# Nanobody mutations at a helix and strand site on a DUF1330 protein

A glutamine on a helix of the target lay beneath the starting nanobody's CDR3 loop, offering both hydrogen bonds and a surface to rest against. Hydrophobic side chains and glutamates made up much of the surrounding site. The target was the DUF1330 domain-containing protein from a species of Aliiglaciecola. All structures and effects on binding described here were computational predictions, and none was measured.

Target sequence: MRKENKMTQQHPVHVLAQLRIEDKETFMEHYIKPLQRINSRHEVEVVSASFDIDVIEGDAHHNMTAILKFPSRQVFDAWYADDEYQPLIKIRKRLSDPKTASLICINPGMEVQQDAN

Starting nanobody: QVQLVESGGGLVQAGDSLRVSCAGSGFTFRLLDMGWFRQAPGKEREFVASISNRGNTEYADSVRGRFTISRDNAESMMYLQMNSLKPEDTAVYYCAAGNIFPGLFDREELIAYWGQGTQVTVSS

Folding the sequences together gives this model.
Amino acid sequence: MRKENKMTQQHPVHVLAQLRIEDKETFMEHYIKPLQRINSRHEVEVVSASFDIDVIEGDAHHNMTAILKFPSRQVFDAWYADDEYQPLIKIRKRLSDPKTASLICINPGMEVQQDAN
Amino acid sequence: QVQLVESGGGLVQAGDSLRVSCAGSGFTFRLLDMGWFRQAPGKEREFVASISNRGNTEYADSVRGRFTISRDNAESMMYLQMNSLKPEDTAVYYCAAGNIFPGLFDREELIAYWGQGTQVTVSS
Repeated sequence: MRKENKMTQQHPVHVLAQLRIEDKETFMEHYIKPLQRINSRHEVEVVSASFDIDVIEGDAHHNMTAILKFPSRQVFDAWYADDEYQPLIKIRKRLSDPKTASLICINPGMEVQQDAN
Repeated sequence: QVQLVESGGGLVQAGDSLRVSCAGSGFTFRLLDMGWFRQAPGKEREFVASISNRGNTEYADSVRGRFTISRDNAESMMYLQMNSLKPEDTAVYYCAAGNIFPGLFDREELIAYWGQGTQVTVSS
């Protein structure tokens, strides 16, 4: 029985995309540009995105990083499952090196610590 | 359906002020970077001003100090206040928006959403 929803607790989630893209112009034109319309149907915030990556420590093989914010995990799931996004996912995977690509959803963690002793 | 609709254009005299507006609908307005471009007859479209979703502004050198961009997220409106207008400001002014990369307005070809334009004519 789901006749009413009380105010749903919303815990924002962040998504980290790390890709290696050699054909940047095709990626921008065929993936990034059309992605804007998918993002407009979902409350997606682009927090940061860049092809200008400096490695401060460790080894990183990606050359593109993006950070997205969604108001909840459910909104991320709806965005990822969007029927019009599916062809764009295929384009993204074709244009990126699968050995280094990652798309990580960062769920809410321990946000408040009240341990005084 | 995403829409951007400009209004407030018109004919004014050099030295006058004019405010153009852009109404947005069909998207979450507060999450978008917004901006103004203009195109004079026979010229390429050029950047005028932008305002990020956090309120950070940028201006073309030709309008800095005379034009002010602002936004009202509650009303889904963006504005361009144009003071000390010159005949060379005569153009069609276009509202633009995007939601994918910081610095989007440096790469006009990647901007997803455009209005139809409003004419501003400044006579001497």

Numbering runs sequentially along each chain, with no antibody scheme. At the start, the binder's I100, F101 and L110 covered a hydrophobic patch around target M28 and I32. Its R30, R54 and R107 formed salt bridges with target E43, E45 and E25, respectively. Each round mutated the working design, meaning the best binder so far, and was compared with it.

## CDR1 and the hydrophobic patch

In round 1, as a result of F to Y at position 27, predicted affinity was neither gained nor lost. The CDR1 phenylalanine had only grazed target S40, and the tyrosine found no lasting partner for its added hydroxyl. The working design kept F27.

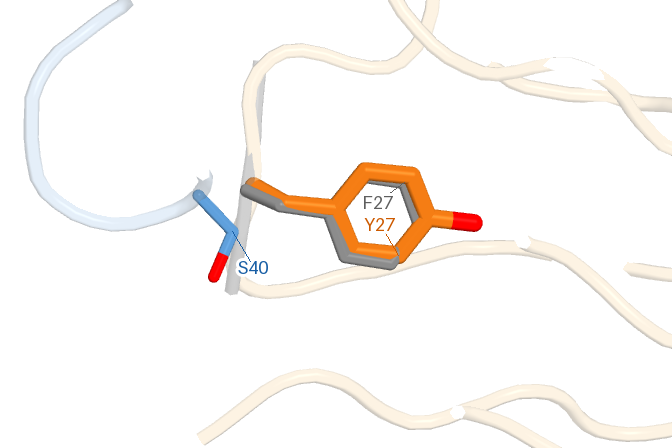
F to Y at position 27 near target S40, with the old side chain gray, the new one orange and target residues blue. Dashes in these pictures mark polar contacts in a single prediction; the text follows the consensus of the predictions, so the two can differ.

When round 2 applied L to W at position 104, predicted binding went up sharply. The leucine in CDR3 had hardly reached target Q36, whereas the tryptophan lay against target K24, E25, M28 and F51. Its broad indole ring probably covered hydrophobic surface that leucine could not. Elsewhere, binder R30 gained a salt bridge with target E45 and binder N53 a hydrogen bond to the backbone of target V46, although binder I100 lost packing. W104 was carried forward.

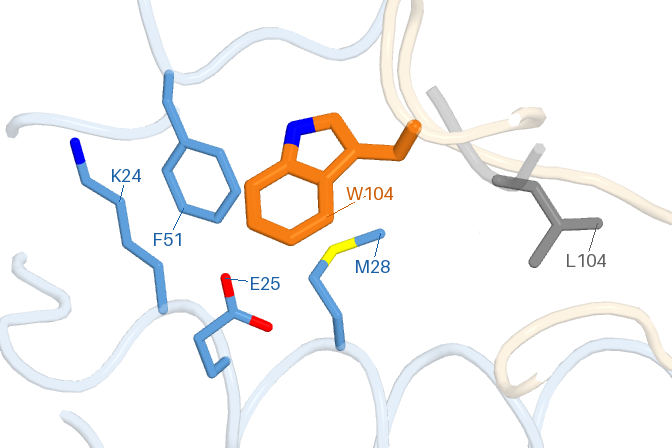
L to W at position 104 with target K24, E25, M28 and F51, the old binder overlaid on the new pose.

Under round 3's T to I at position 28, R to K at position 54 and F to A at position 101, modelled affinity moved steeply downward. Binder I28 traded threonine's hydrogen bond to target E43 for packing, and K54 kept the salt bridge with target E45 but left target V47. The F101 ring had touched target M28, I32, A49, S50, F51 and M64, of which alanine reached only A49. The pose also shifted, and no single mutation could be blamed. All were dropped.

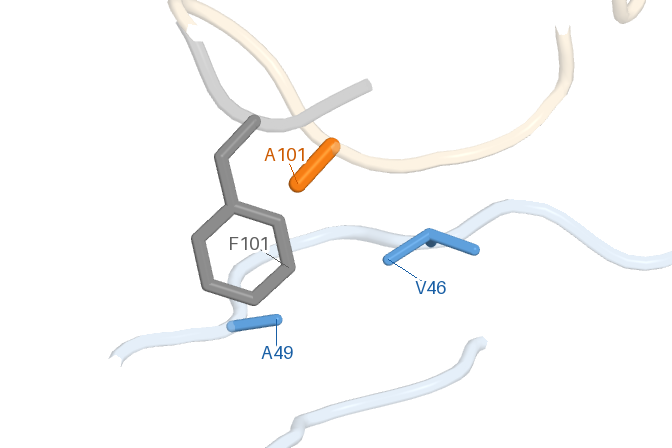
F to A at position 101 with target V46 and A49, the old binder overlaid on the new pose.

## CDR3 along the helical face

The bottom line on round 4, G to D at position 98, was much poorer predicted binding. The glycine had sat just within reach of target Q36, and the variant could not be placed reliably on the target. Aspartate may have crowded the base of CDR3 or restricted its backbone. G98 stayed.

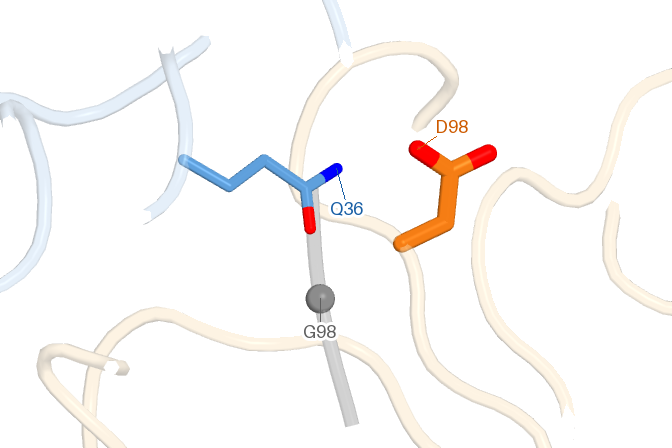
G to D at position 98 beside target Q36.

Against the working design, round 5's L to I at position 32, I to Q at position 100 and E to R at position 109 were predicted to leave a far poorer binder. Position 32 lost its faint touch on target S40, while Q100 settled against target V46. R109 kept the backbone hydrogen bond to target K33 and added salt bridges with target E25 and E29. However, binder T28, R30 and N53 lost their polar links to target E43, E45 and V46, which may have outweighed the new charge pairs. The set was discarded.

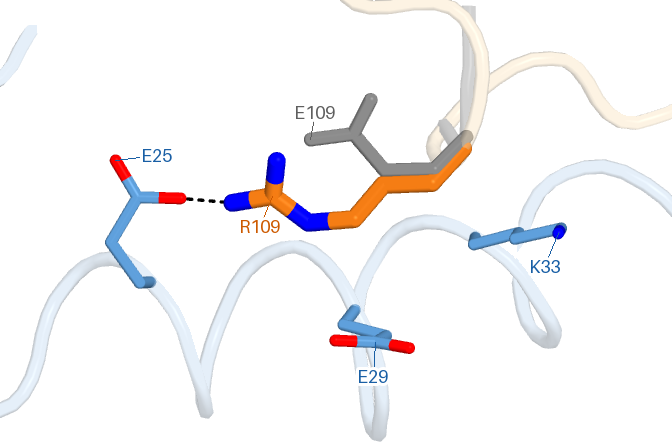
E to R at position 109 with target E25, E29 and K33.

In round 6, as a result of G to T at position 98, R to A at position 107 and E to D at position 109, much predicted affinity was lost. T98 still only brushed target Q36, and D109 retained the backbone bond to target K33. The clearest local change was the loss of R107's salt bridge with target E25, though this round did not isolate its cost. None was kept.

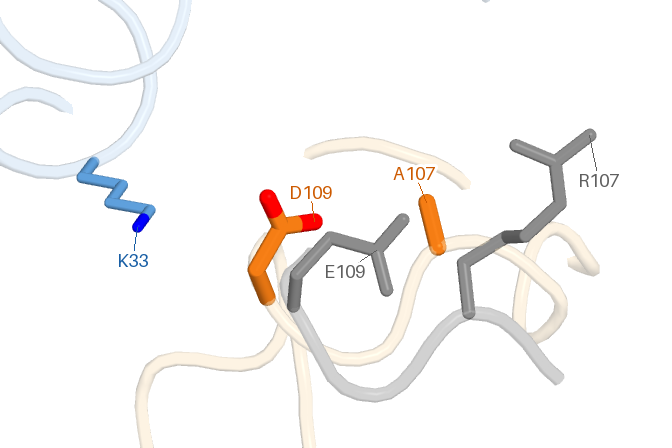
E to D at position 109 and R to A at position 107 with target K33, the old binder overlaid on the new pose.

When round 7 applied R to N at position 30, L to R at position 110 and A to L at position 112, computed binding went far down. Previously R30 had paired with target E45, L110 had rested on target M28 and E29, and A112 on target Q36. The variant had no dependable pose, so a penalty for placing charge beside the methionine was only one possible explanation. The working design stood.

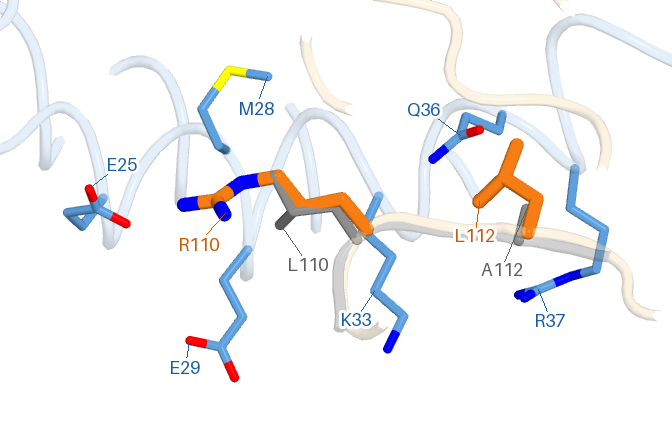
L to R at position 110 and A to L at position 112, overlaid on the earlier pose, with target E25, M28, E29, K33, Q36 and R37.

Under L to Q at position 110, in round 8, predicted affinity moved downward. Glutamine still lay on target M28 and E29 and added a hydrogen bond to the E29 backbone, but the binder's backbone bond to target Q36 disappeared. A polar amide was probably also a less suitable neighbour for methionine. L110 was retained.

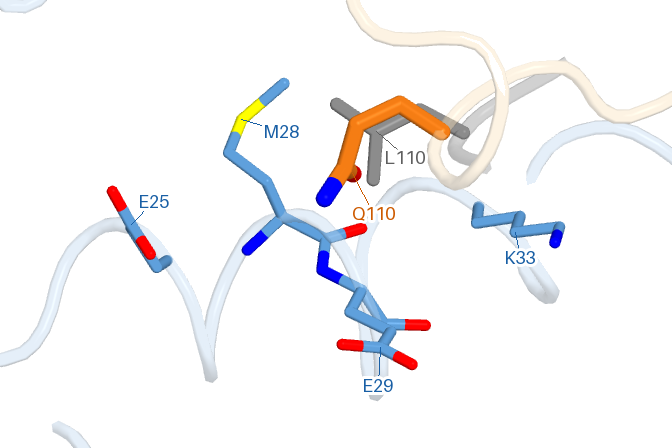
L to Q at position 110 with target E25, M28, E29 and K33.

## The strands and the rim of the site

For round 9, F to Y at position 101, the bottom line was poorer predicted binding. Both rings touched target M28, I32, A49, S50, F51 and M64, so the contacts did not explain the drop. Burying a hydroxyl among mostly nonpolar groups may have carried a cost. The tyrosine was not adopted.

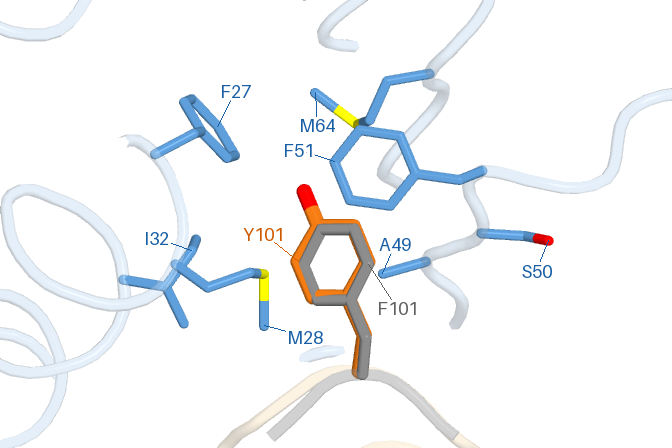
F to Y at position 101 among target F27, M28, I32, A49, S50, F51 and M64.

Compared with the working design, round 10's P to I at position 102, A to Y at position 112 and Y to F at position 113 were predicted to give a much poorer binder. The original residues had skimmed target A49 and leaned on target Q36 and R37, respectively. No trustworthy pose emerged for the variant, which was set aside. Losing proline's rigidity or adding bulk over the helix could each have contributed.

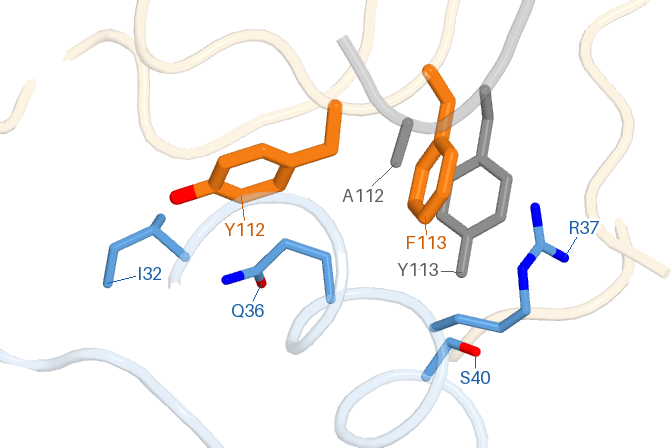
A to Y at position 112 and Y to F at position 113 with target I32, Q36, R37 and S40.

As a result of L to A at position 31, round 11 lost a great deal of predicted affinity. This CDR1 leucine had nestled against target E43 and E45, and without it the binder's placement became uncertain. Glutamates have nonpolar stems beneath their charged tips, and alanine was probably too short to cover them. L31 stayed.

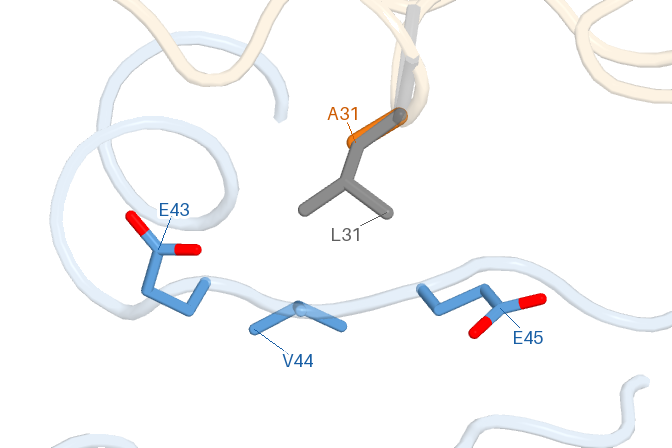
L to A at position 31, overlaid on the earlier pose, with target E43, V44 and E45.

When round 12 applied N to E at position 53, W to Y at position 104 and I to V at position 111, modelled binding went down heavily. N53 had bonded to the backbone of target V46, W104 had covered the patch around target M28 and F51, and I111 had just reached target K33. With no reliable pose, both repulsion near target E45 and the smaller ring remained conjectures. The mutations were dropped.

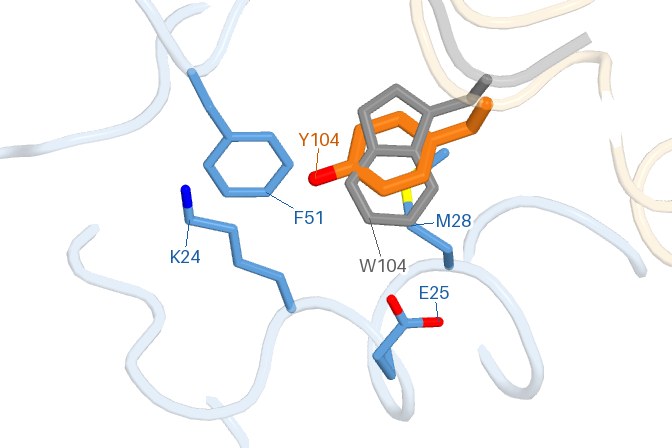
W to Y at position 104 with target K24, E25, M28 and F51.

## Polar side chains of the helical face

Under round 13's R to H at position 107, predicted affinity moved far downward. Histidine, shorter and mostly uncharged, made no lasting contact where arginine had paired with target E25. Binder I100 regained packing, but the polar links to target E43, E45 and V46 were lost. Together with round 6, this suggested that a long, positive side chain mattered here, and R107 remained.

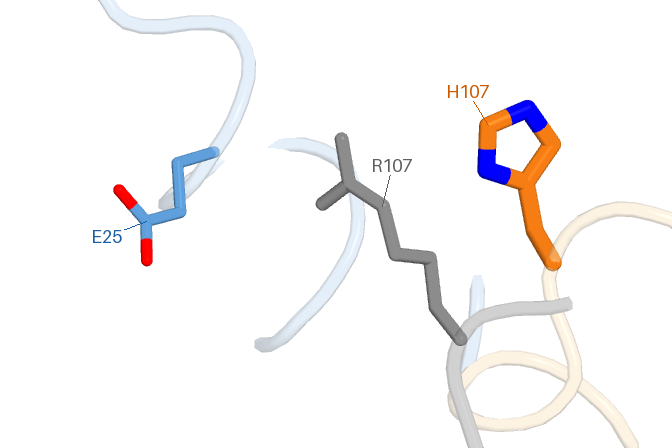
R to H at position 107 near target E25.

Round 14 combined N to E at position 99, I to V at position 100 and Y to R at position 113, and the upshot was much poorer predicted binding. E99 kept the backbone bond to target Q36 but left target V46 for Q36 and N39, while V100 only grazed Q36. R113 exchanged packing on target R37 for a hydrogen bond to target S40, and binder A112 came away from Q36. These modest exchanges did not explain so large a fall. Nothing was carried forward.

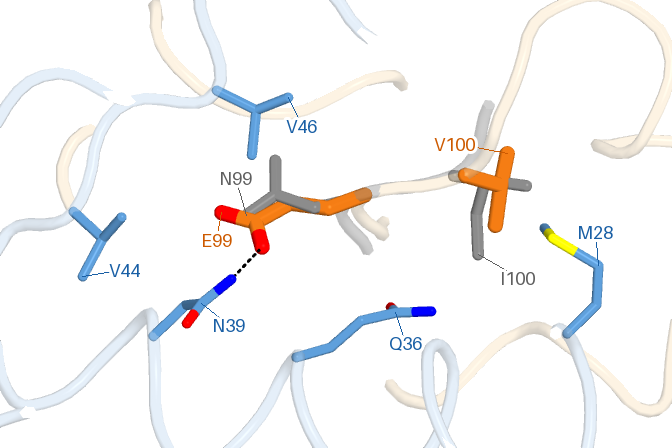
N to E at position 99 and I to V at position 100 with target M28, Q36, N39, V44 and V46.

Against the working design, L to W at position 32 in round 15 was predicted to make a better binder. Leucine had scarcely met target S40, but tryptophan spread across target Q36, N39 and S40, probably filling space between CDR1 and the helix. Binder N99 gained a hydrogen bond to target N39, and I100 returned to target I32 and Q36. The polar links from binder T28, R30 and N53 were lost here too, suggesting that their loss alone had not caused the earlier declines. W32 joined the working design.

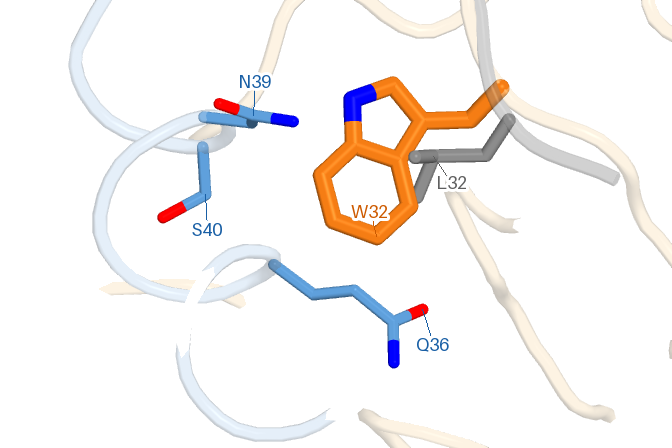
L to W at position 32 with target Q36, N39 and S40.

## CDR1 and CDR3 across the site

In round 16, as a result of D to S at position 33, F to A at position 101 and D to P at position 106, predicted affinity was gained. Binder positions 33 and 106 had no stable target contact before or after, and A101 again reached only target A49. This time binder W104 picked up target I32 and A49, and N53 bonded to target E45, while W32 left target N39 and I100 left target I32.

The indole of W104 may have taken over space vacated by the phenyl ring. Removing aspartates near an acidic site, or stiffening CDR3 with proline, could also have helped. The same alanine had been part of a losing set in round 3, so it earned no separate credit. All three mutations were kept.

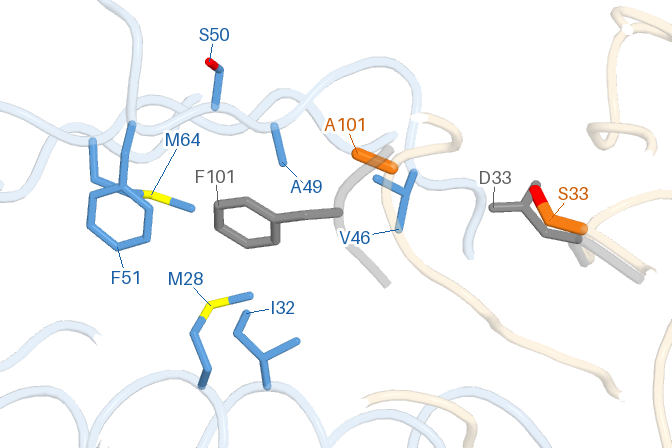
F to A at position 101 and D to S at position 33 with target M28, I32, V46, A49, S50, F51 and M64.

When round 17 applied W to F at position 32, predicted binding went down. Phenylalanine held on to target S40 but lost target Q36, and a restored hydrogen bond from binder T28 to target E43 did not compensate. The smaller ring apparently lacked the reach to span this stretch of helix. W32 stayed.

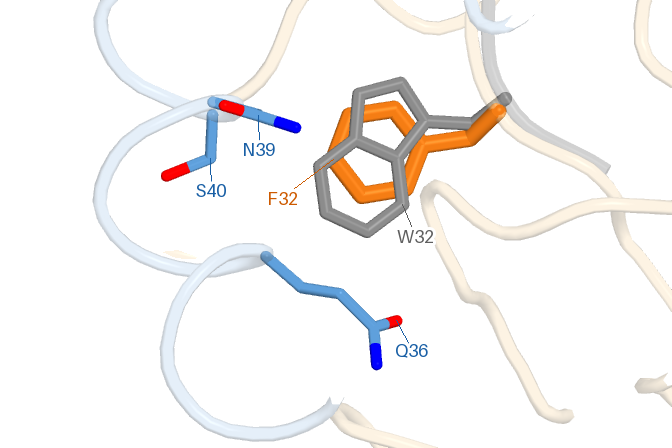
W to F at position 32 with target Q36, N39 and S40.

## The whole interface

The best design came from round 16 and was predicted to bind far better than the start, with a confidently modelled interface. It carried L to W at positions 32 and 104, D to S at position 33, F to A at position 101 and D to P at position 106.

Final nanobody: QVQLVESGGGLVQAGDSLRVSCAGSGFTFRLWSMGWFRQAPGKEREFVASISNRGNTEYADSVRGRFTISRDNAESMMYLQMNSLKPEDTAVYYCAAGNIAPGWFPREELIAYWGQGTQVTVSS

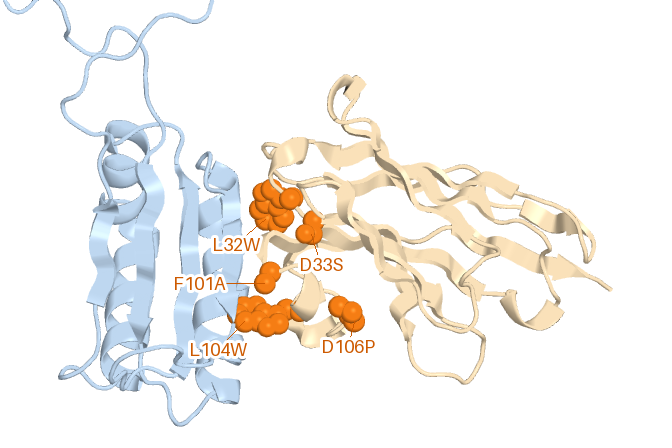
The final complex, with the target pale blue, the binder pale orange and side chains that differ from the start as orange spheres.

The predictions favored tryptophan at binder position 104, over the target's M28, I32, A49 and F51, and at position 32, across its Q36 and S40. They also favored keeping arginine at 107 for target E25, leucine at 31 against target E43 and E45, and leucine at 110 on target M28. Binder N53, R54 and N99 supplied polar contacts with target E45, Q36 and N39, though none was tested alone. Alanine at 101 was favored only in the company of S33 and P106, with both tryptophans present.

The changes to avoid, according to the predictions, were shrinking positions 31 or 32, removing the long positive side chain at 107, putting aspartate at 98, and bringing polar groups to the hydrophobic patch through positions 101 or 110.